Engineer: The site on this cyclic nucleotide-binding domain-containing protein from Chryseobacterium mixes greasy side chains with lysines and other polar groups. How does a binder cover the first kind without stranding the second away from water?

The target is: MVIHQKILESAGAISKNYLASENIFTEGESAQYYFQIVSGSVKMNNYDESGKEYIQNRLEAGECLGESFLFIDHQYPMNAVAINSCEVLSLKKSLFISLLQQNPKMCFEINKNLSKKLHFK

The starting 80-residue minibinder is: SLEDELMRLAKEMFTLTLKSKKEGTSEEEFYKRFNALYDEYIRKLREYLGEGEELEAQIEFMKFMREFLFNFHEEEDDNN

Computed backbone of the complex, before any changes:
Amino acid sequence: MVIHQKILESAGAISKNYLASENIFTEGESAQYYFQIVSGSVKMNNYDESGKEYIQNRLEAGECLGESFLFIDHQYPMNAVAINSCEVLSLKKSLFISLLQQNPKMCFEINKNLSKKLHFK
Amino acid sequence: SLEDELMRLAKEMFTLTLKSKKEGTSEEEFYKRFNALYDEYIRKLREYLGEGEELEAQIEFMKFMREFLFNFHEEEDDNN
């Protein structure tokens, strides 16, 4: 688990449930939230011009989604889609940055998580 | 592996910051030691990723982390 759920909730995170095939975020949306999976599985995907799906990554409970794009004020370059019933915590970008600014250990945990994801490229 | 090396350097930066603050290491000495680790991390990251949006995103995170850890090192403890 990248950040303990109670810490996220205390910082203002909100839990939302997603059904299979629902988007957590969509390609082209501004990166405005930190997302972390409480339960279920999420895929990161794109579609080509013919509609063929390309799955870039699969993520499980405890992992976070799209967090790197918060630091460059970027649009999401892919979709995040629930594979099954998911519970996902969301925390507004400003509150997430504030949480990291108060907690050096959490900065290390985010850095560690980004390093692990390099294997998917 | 490169992943292991990046994690080691990140851990060293974090550990250096906490130890330096606890021991009262001067800002000048702390910045010098931290930046040596930081520069090595960026060099290895660039070598692995090559130029592109992912490298750019991770460098911006590292800049954020450095600025944050420098401010954390400089802050006085409320218990003082």

Analyst: Its side chains have to match the surface in both shape and polarity. The structures and binding effects here, however plausible, are computed predictions rather than measurements. Each round edits the reference, meaning the best binder so far.

Engineer: How does binding shift, if at all, with methionine in place of Phe14?

Analyst: Predicted binding doesn't shift appreciably, so the start remains the reference. Neither version of this first-helix position gives a reliable pose, leaving no contacts to compare.

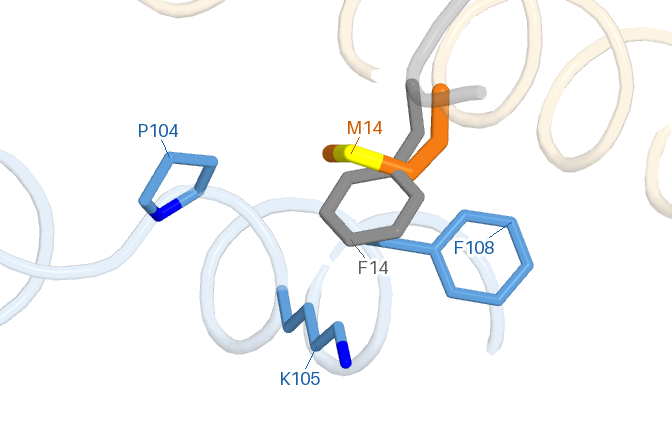
Methionine (orange) in place of binder Phe14 (gray), with target Pro104, Lys105 and Phe108 (blue). Dashes in these pictures mark polar contacts in a single prediction; the description keeps to bonds found in a majority of the models.

Engineer: True or false: isoleucine in place of Ala10, methionine in place of Phe14, serine in place of Glu53 and arginine in place of Gln58 together favor binding.

Analyst: True, as predicted, and all four carry forward. A definite pose emerges. On helix 1, Ile10 and Met14 meet target Phe108, with Ile10 also reaching target Asn111 and Lys112. On helix 3, Ser53 rests against target His74, while Arg58 lies against target Leu114 and hydrogen-bonds to its backbone. No single edit can take the credit.

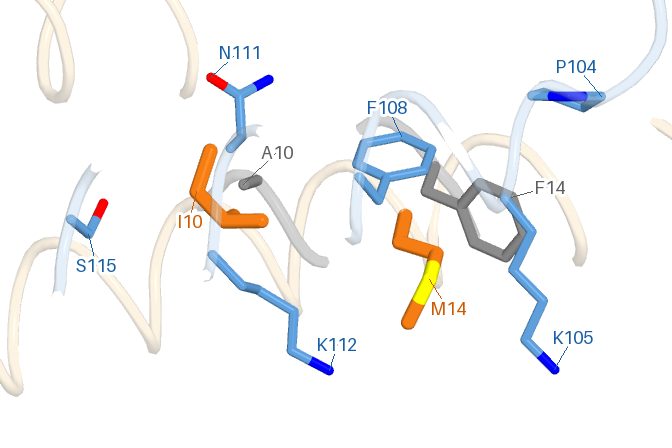
Isoleucine and methionine in place of Ala10 and Phe14, with target Phe108, Asn111 and Lys112.

Engineer: Does glycine in place of Ala57 reduce the binder's hold?

Analyst: No, the modelled hold is about the same, and the reference stays. Alanine's methyl on helix 3 nestles against target Ser68, Phe69 and Ile72, whereas glycine only grazes that area. Binder Phe61 gains contact with target Leu100, perhaps compensating.

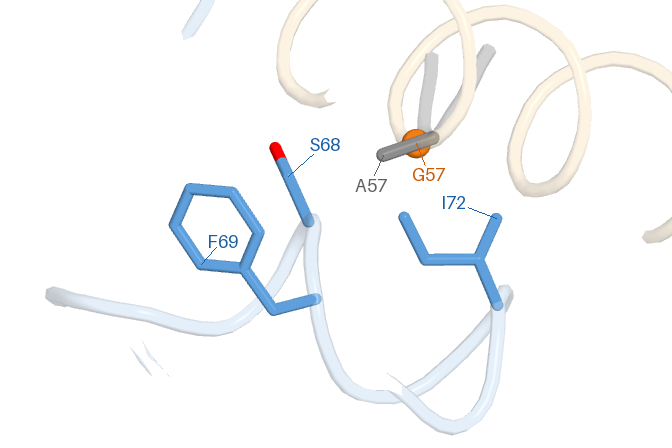
Glycine in place of Ala57, with target Ser68, Phe69 and Ile72.

Engineer: What happens to affinity with serine in place of Thr17, lysine in place of Glu54, leucine in place of Ala57 and leucine in place of Phe72?

Analyst: Predicted affinity falls sharply, and no reliable pose remains. In the reference, Thr17 meets target Phe108 and Phe72 meets target Pro104. Shrinking both may cost packing, while leucine may crowd the snug position 57, but these effects can't be separated.

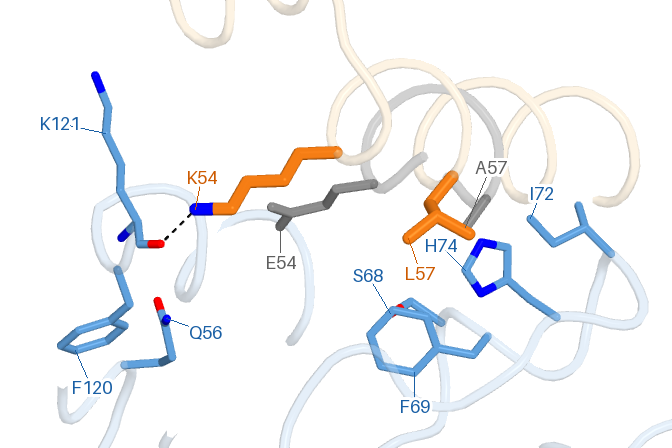
Leucine and lysine in place of Ala57 and Glu54, with target Ser68, Phe69 and Ile72.

Engineer: Is binding better with arginine in place of Met7, phenylalanine in place of Tyr48 and lysine in place of Glu54?

Analyst: No, it is predicted to be worse, with an uncertain pose. Met7 lies against target Lys112, Ser115 and Lys116, where arginine might be repelled. Tyr48, on helix 2 against target Leu118 and Phe120, also loses its hydroxyl, and position 54 reverses charge, so the cause is unresolved.

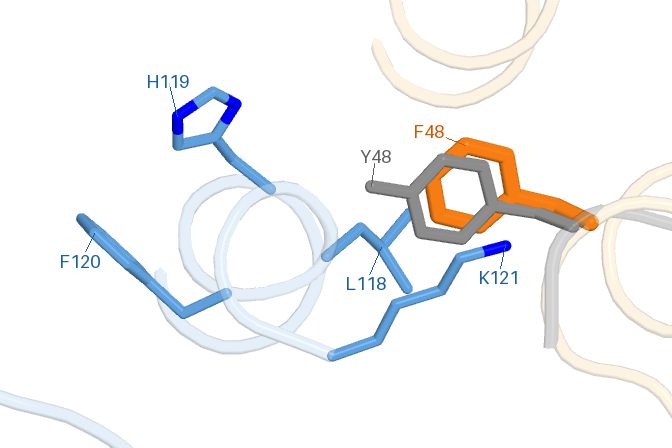
Phenylalanine in place of Tyr48, with target Leu118 and Phe120.

Engineer: How does binding shift with methionine in place of Glu60?

Analyst: It shifts far downward in the prediction. Glu60, on helix 3, leans on target Phe71 and Ile72, and the variant has no dependable pose. Methionine would seem to suit those greasy neighbors, so the contacts don't explain the loss.

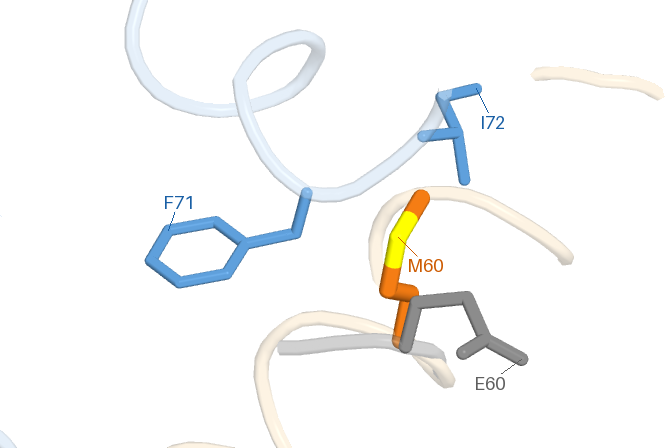
Methionine in place of Glu60, overlaid on the reference pose, with target Phe71 and Ile72.

Engineer: True or false: phenylalanine in place of Met13, glutamine in place of Ser53 and valine in place of Phe61 favor binding.

Analyst: False; they are expected to disfavor it, and the pose becomes unclear. Binder Phe61 sits among target Phe71, Cys107, Ile110 and Asn111, a space valine probably underfills. The larger residues at 13 and 53 could also disturb contacts with target Phe108 and His74.

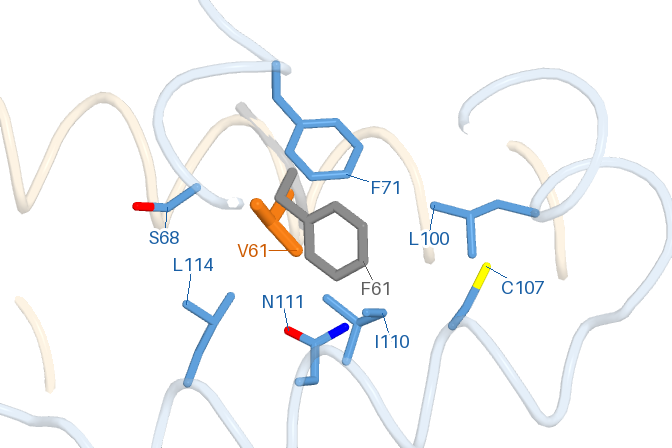
Valine in place of Phe61, with target Phe71, Cys107, Ile110 and Asn111.

Engineer: Does methionine in place of Phe64 loosen the hold?

Analyst: No, the computed hold becomes firmer, making this the reference. The helix 3 ring touches target Phe71, Ile97, Leu100 and Gln101, while methionine keeps only the first two. Its flexibility may let the binder settle differently: Phe68 reaches target Leu100 and Glu3 hydrogen-bonds to target His119, although helix 1 gives up some packing.

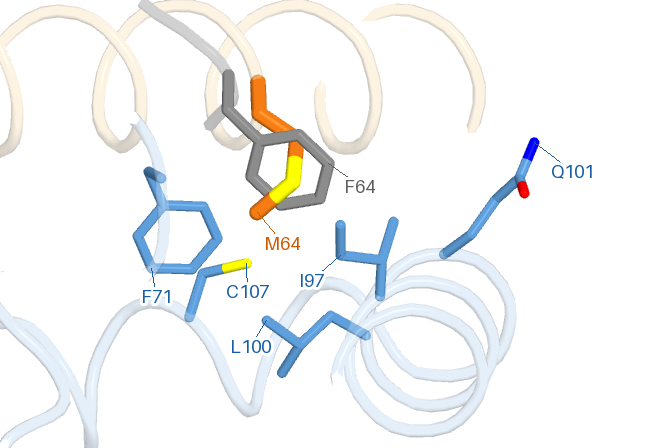
Methionine in place of Phe64, with target Phe71, Ile97, Leu100 and Gln101.

Engineer: What happens to affinity with leucine in place of Tyr41, tryptophan in place of Glu54, threonine in place of Phe61 and tyrosine in place of Met62?

Analyst: Modelled affinity drops steeply, leaving no trustworthy pose. The edits remove Glu54's salt bridge to target Lys121 and the well-surrounded Phe61 ring. Either could matter, as could the changes at 41 and 62, which both skim target Asn111 in the reference.

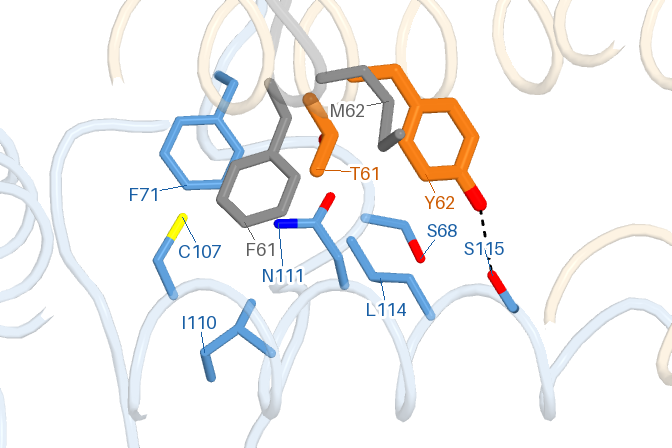
Threonine and tyrosine in place of Phe61 and Met62, with target Phe71, Ile110 and Asn111.

Engineer: Is binding better with glutamate in place of Met7?

Analyst: No, it is predicted to be about the same, so methionine stays. Contact with target Lys112 thins and no salt bridge forms, despite the opposite charges. Binder Tyr48 picks up target Lys121.

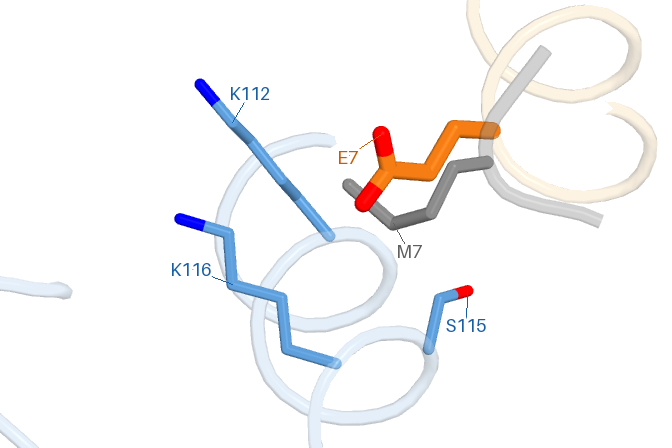
Glutamate in place of Met7, with target Lys112, Ser115 and Lys116.

Engineer: How does binding shift with tryptophan in place of Tyr48, arginine in place of Leu69 and glutamate in place of Phe72?

Analyst: Predicted binding shifts far downward, without a settled pose. Binder Leu69 and Phe72 cover target Pro104, and Leu69 also meets target Phe108, a nonpolar patch that probably suits charges poorly. Tryptophan may also forfeit Tyr48's hydrogen bond to the backbone of target Leu118.

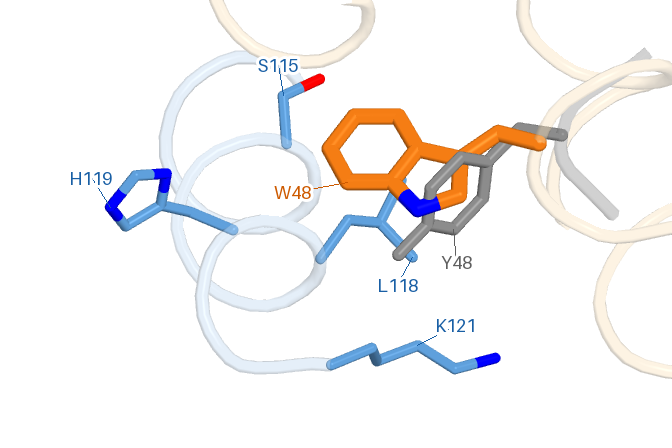
Tryptophan in place of Tyr48, with target Ser115, Leu118 and His119.

Engineer: True or false: phenylalanine in place of Leu49 favors binding.

Analyst: True in the prediction, and it joins the reference. Both side chains reach from helix 2 to target Leu118, but the broader ring may cover it better. Binder Leu2 also meets that leucine, and Met13 and Thr17 regain target Phe108. Meanwhile Glu3 loses its hydrogen bond and Met64 leaves target Ile97.

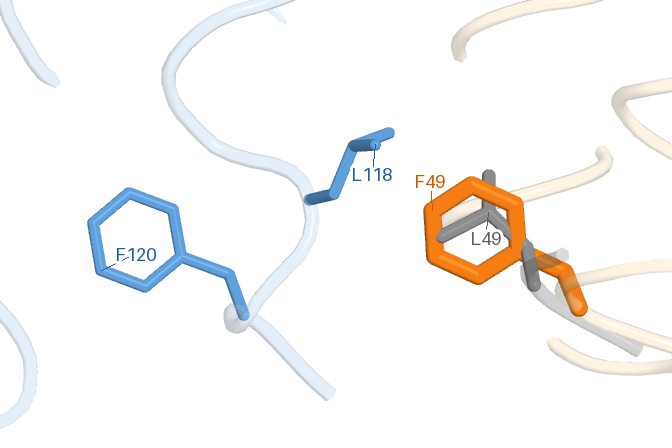
Phenylalanine in place of Leu49, with target Leu118 and Phe120.

Engineer: Does tyrosine in place of Phe68 reduce the hold?

Analyst: No, the expected hold is essentially unaffected, and phenylalanine stays. Tyrosine keeps target Leu100 and Gln101, trades target Ile97 for Pro104, and hydrogen-bonds to that glutamine. The bond may merely repay the cost of taking a hydroxyl out of water.

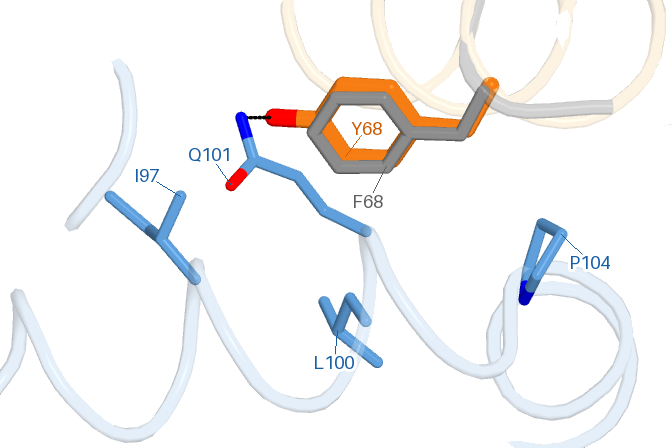
Tyrosine in place of Phe68, with target Ile97, Leu100, Gln101 and Pro104.

Engineer: What do proline in place of Glu3, aspartate in place of Met7 and glycine in place of Ala57 do to affinity?

Analyst: They raise predicted affinity, and all three carry forward. Pro3 rests on target Leu118 and His119, where glutamate makes only glancing contacts. Position 7 exchanges packing against target Lys112 for hydrogen bonds to target Ser115 and His119. Gly57 makes lighter contact than alanine, while binder Ser53 and Glu54 gain target Phe69. Glycine alone is neutral in an earlier reference, which suggests, without proving, that the helix 1 edits contribute.

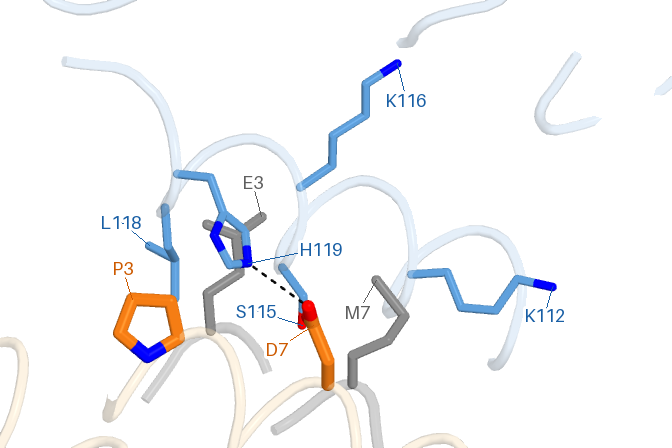
Proline and aspartate in place of Glu3 and Met7, with target Ser115, Leu118 and His119.

Engineer: Is binding better with valine in place of Met62?

Analyst: No, it is computed to be far worse. Both residues only brush target Asn111, so local contact doesn't explain it. Valine branches close to the backbone and may unsettle helix 3. Elsewhere, Asp7 loses its bond to target His119, Met13 leaves target Phe108, and Phe68 leaves target Ile97.

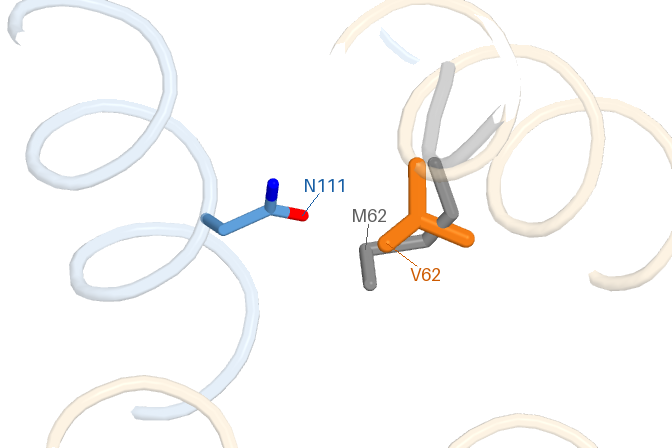
Valine in place of Met62, with target Asn111.

Engineer: How does binding shift with aspartate in place of Leu18, tyrosine in place of Phe49 and arginine in place of Glu60?

Analyst: Modelled binding hardly shifts, and the reference stands. Asp18 turns packing against target Lys105 into a salt bridge. However, Tyr49 only skims target Leu118, Arg60 keeps target Phe71 but not Ile72, and the hydrogen bonds from Arg58 to target Leu114 and Asp7 to target His119 disappear. Gains and losses may cancel.

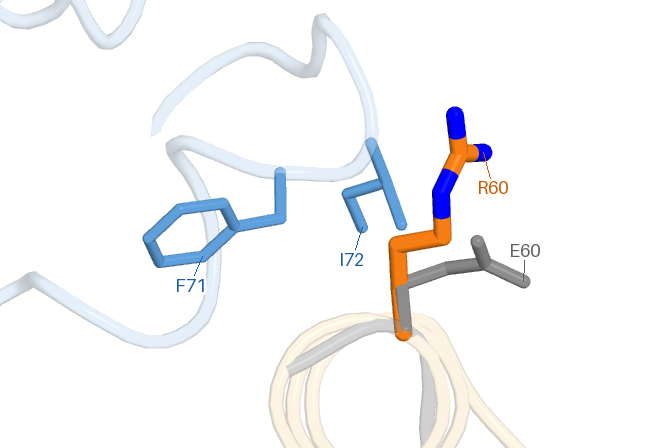
Arginine in place of Glu60, with target Phe71 and Ile72.

Engineer: True or false: valine in place of Arg58 favors binding.

Analyst: False; it strongly disfavors predicted binding. Valine touches target Leu114 and Leu118, but its side chain cannot make arginine's hydrogen bond. That bond also vanishes in the previous round without a net penalty, so more is probably involved, perhaps valine's poor fit in a helix or Tyr48 losing its bond to target Leu118.

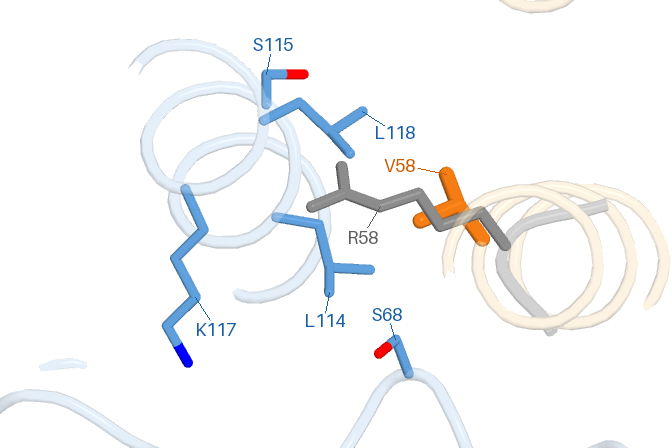
Valine in place of Arg58, with target Leu114, Ser115 and Leu118.

Engineer: Which design comes out best overall?

Analyst: The reference from round fourteen, predicted to bind far better than the start. It carries Pro3, Asp7, Ile10, Met14, Phe49, Ser53, Gly57, Arg58 and Met64.

Its sequence is: SLPDELDRLIKEMMTLTLKSKKEGTSEEEFYKRFNALYDEYIRKLREYFGEGSELEGRIEFMKMMREFLFNFHEEEDDNN

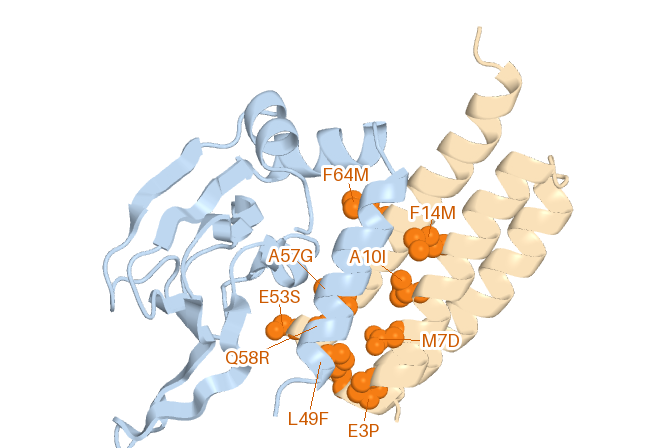
The final complex, with the target pale blue, the binder pale orange and side chains that differ from the start as orange spheres.

Engineer: What does this target want from a binder?

Analyst: The predictions favor a nonpolar center with well-placed polar groups around it. On helix 3, that means aromatic Phe61 against target Phe71 and Ile110, flexible Met64 beside it, and hydrophobic residues at 68, 69 and 72 along the target's stretch from Ile97 to Phe108. Binder Met13, Met14 and Thr17 also cover target Phe108, while Pro3 and the rings of Tyr48 and Phe49 surround target Leu118. Binder Arg58 and Tyr48 hydrogen-bond to the target's backbone, and short, polar Asp7 bonds to target Ser115 and His119.

They disfavor valine at binder positions 58 and 62, and methionine at 60. Less certainly, because the edits come in groups, they disfavor shrinking Phe61, putting lysine at 54, or placing charges at 69 and 72. An added hydrogen bond or salt bridge does not guarantee better predicted binding.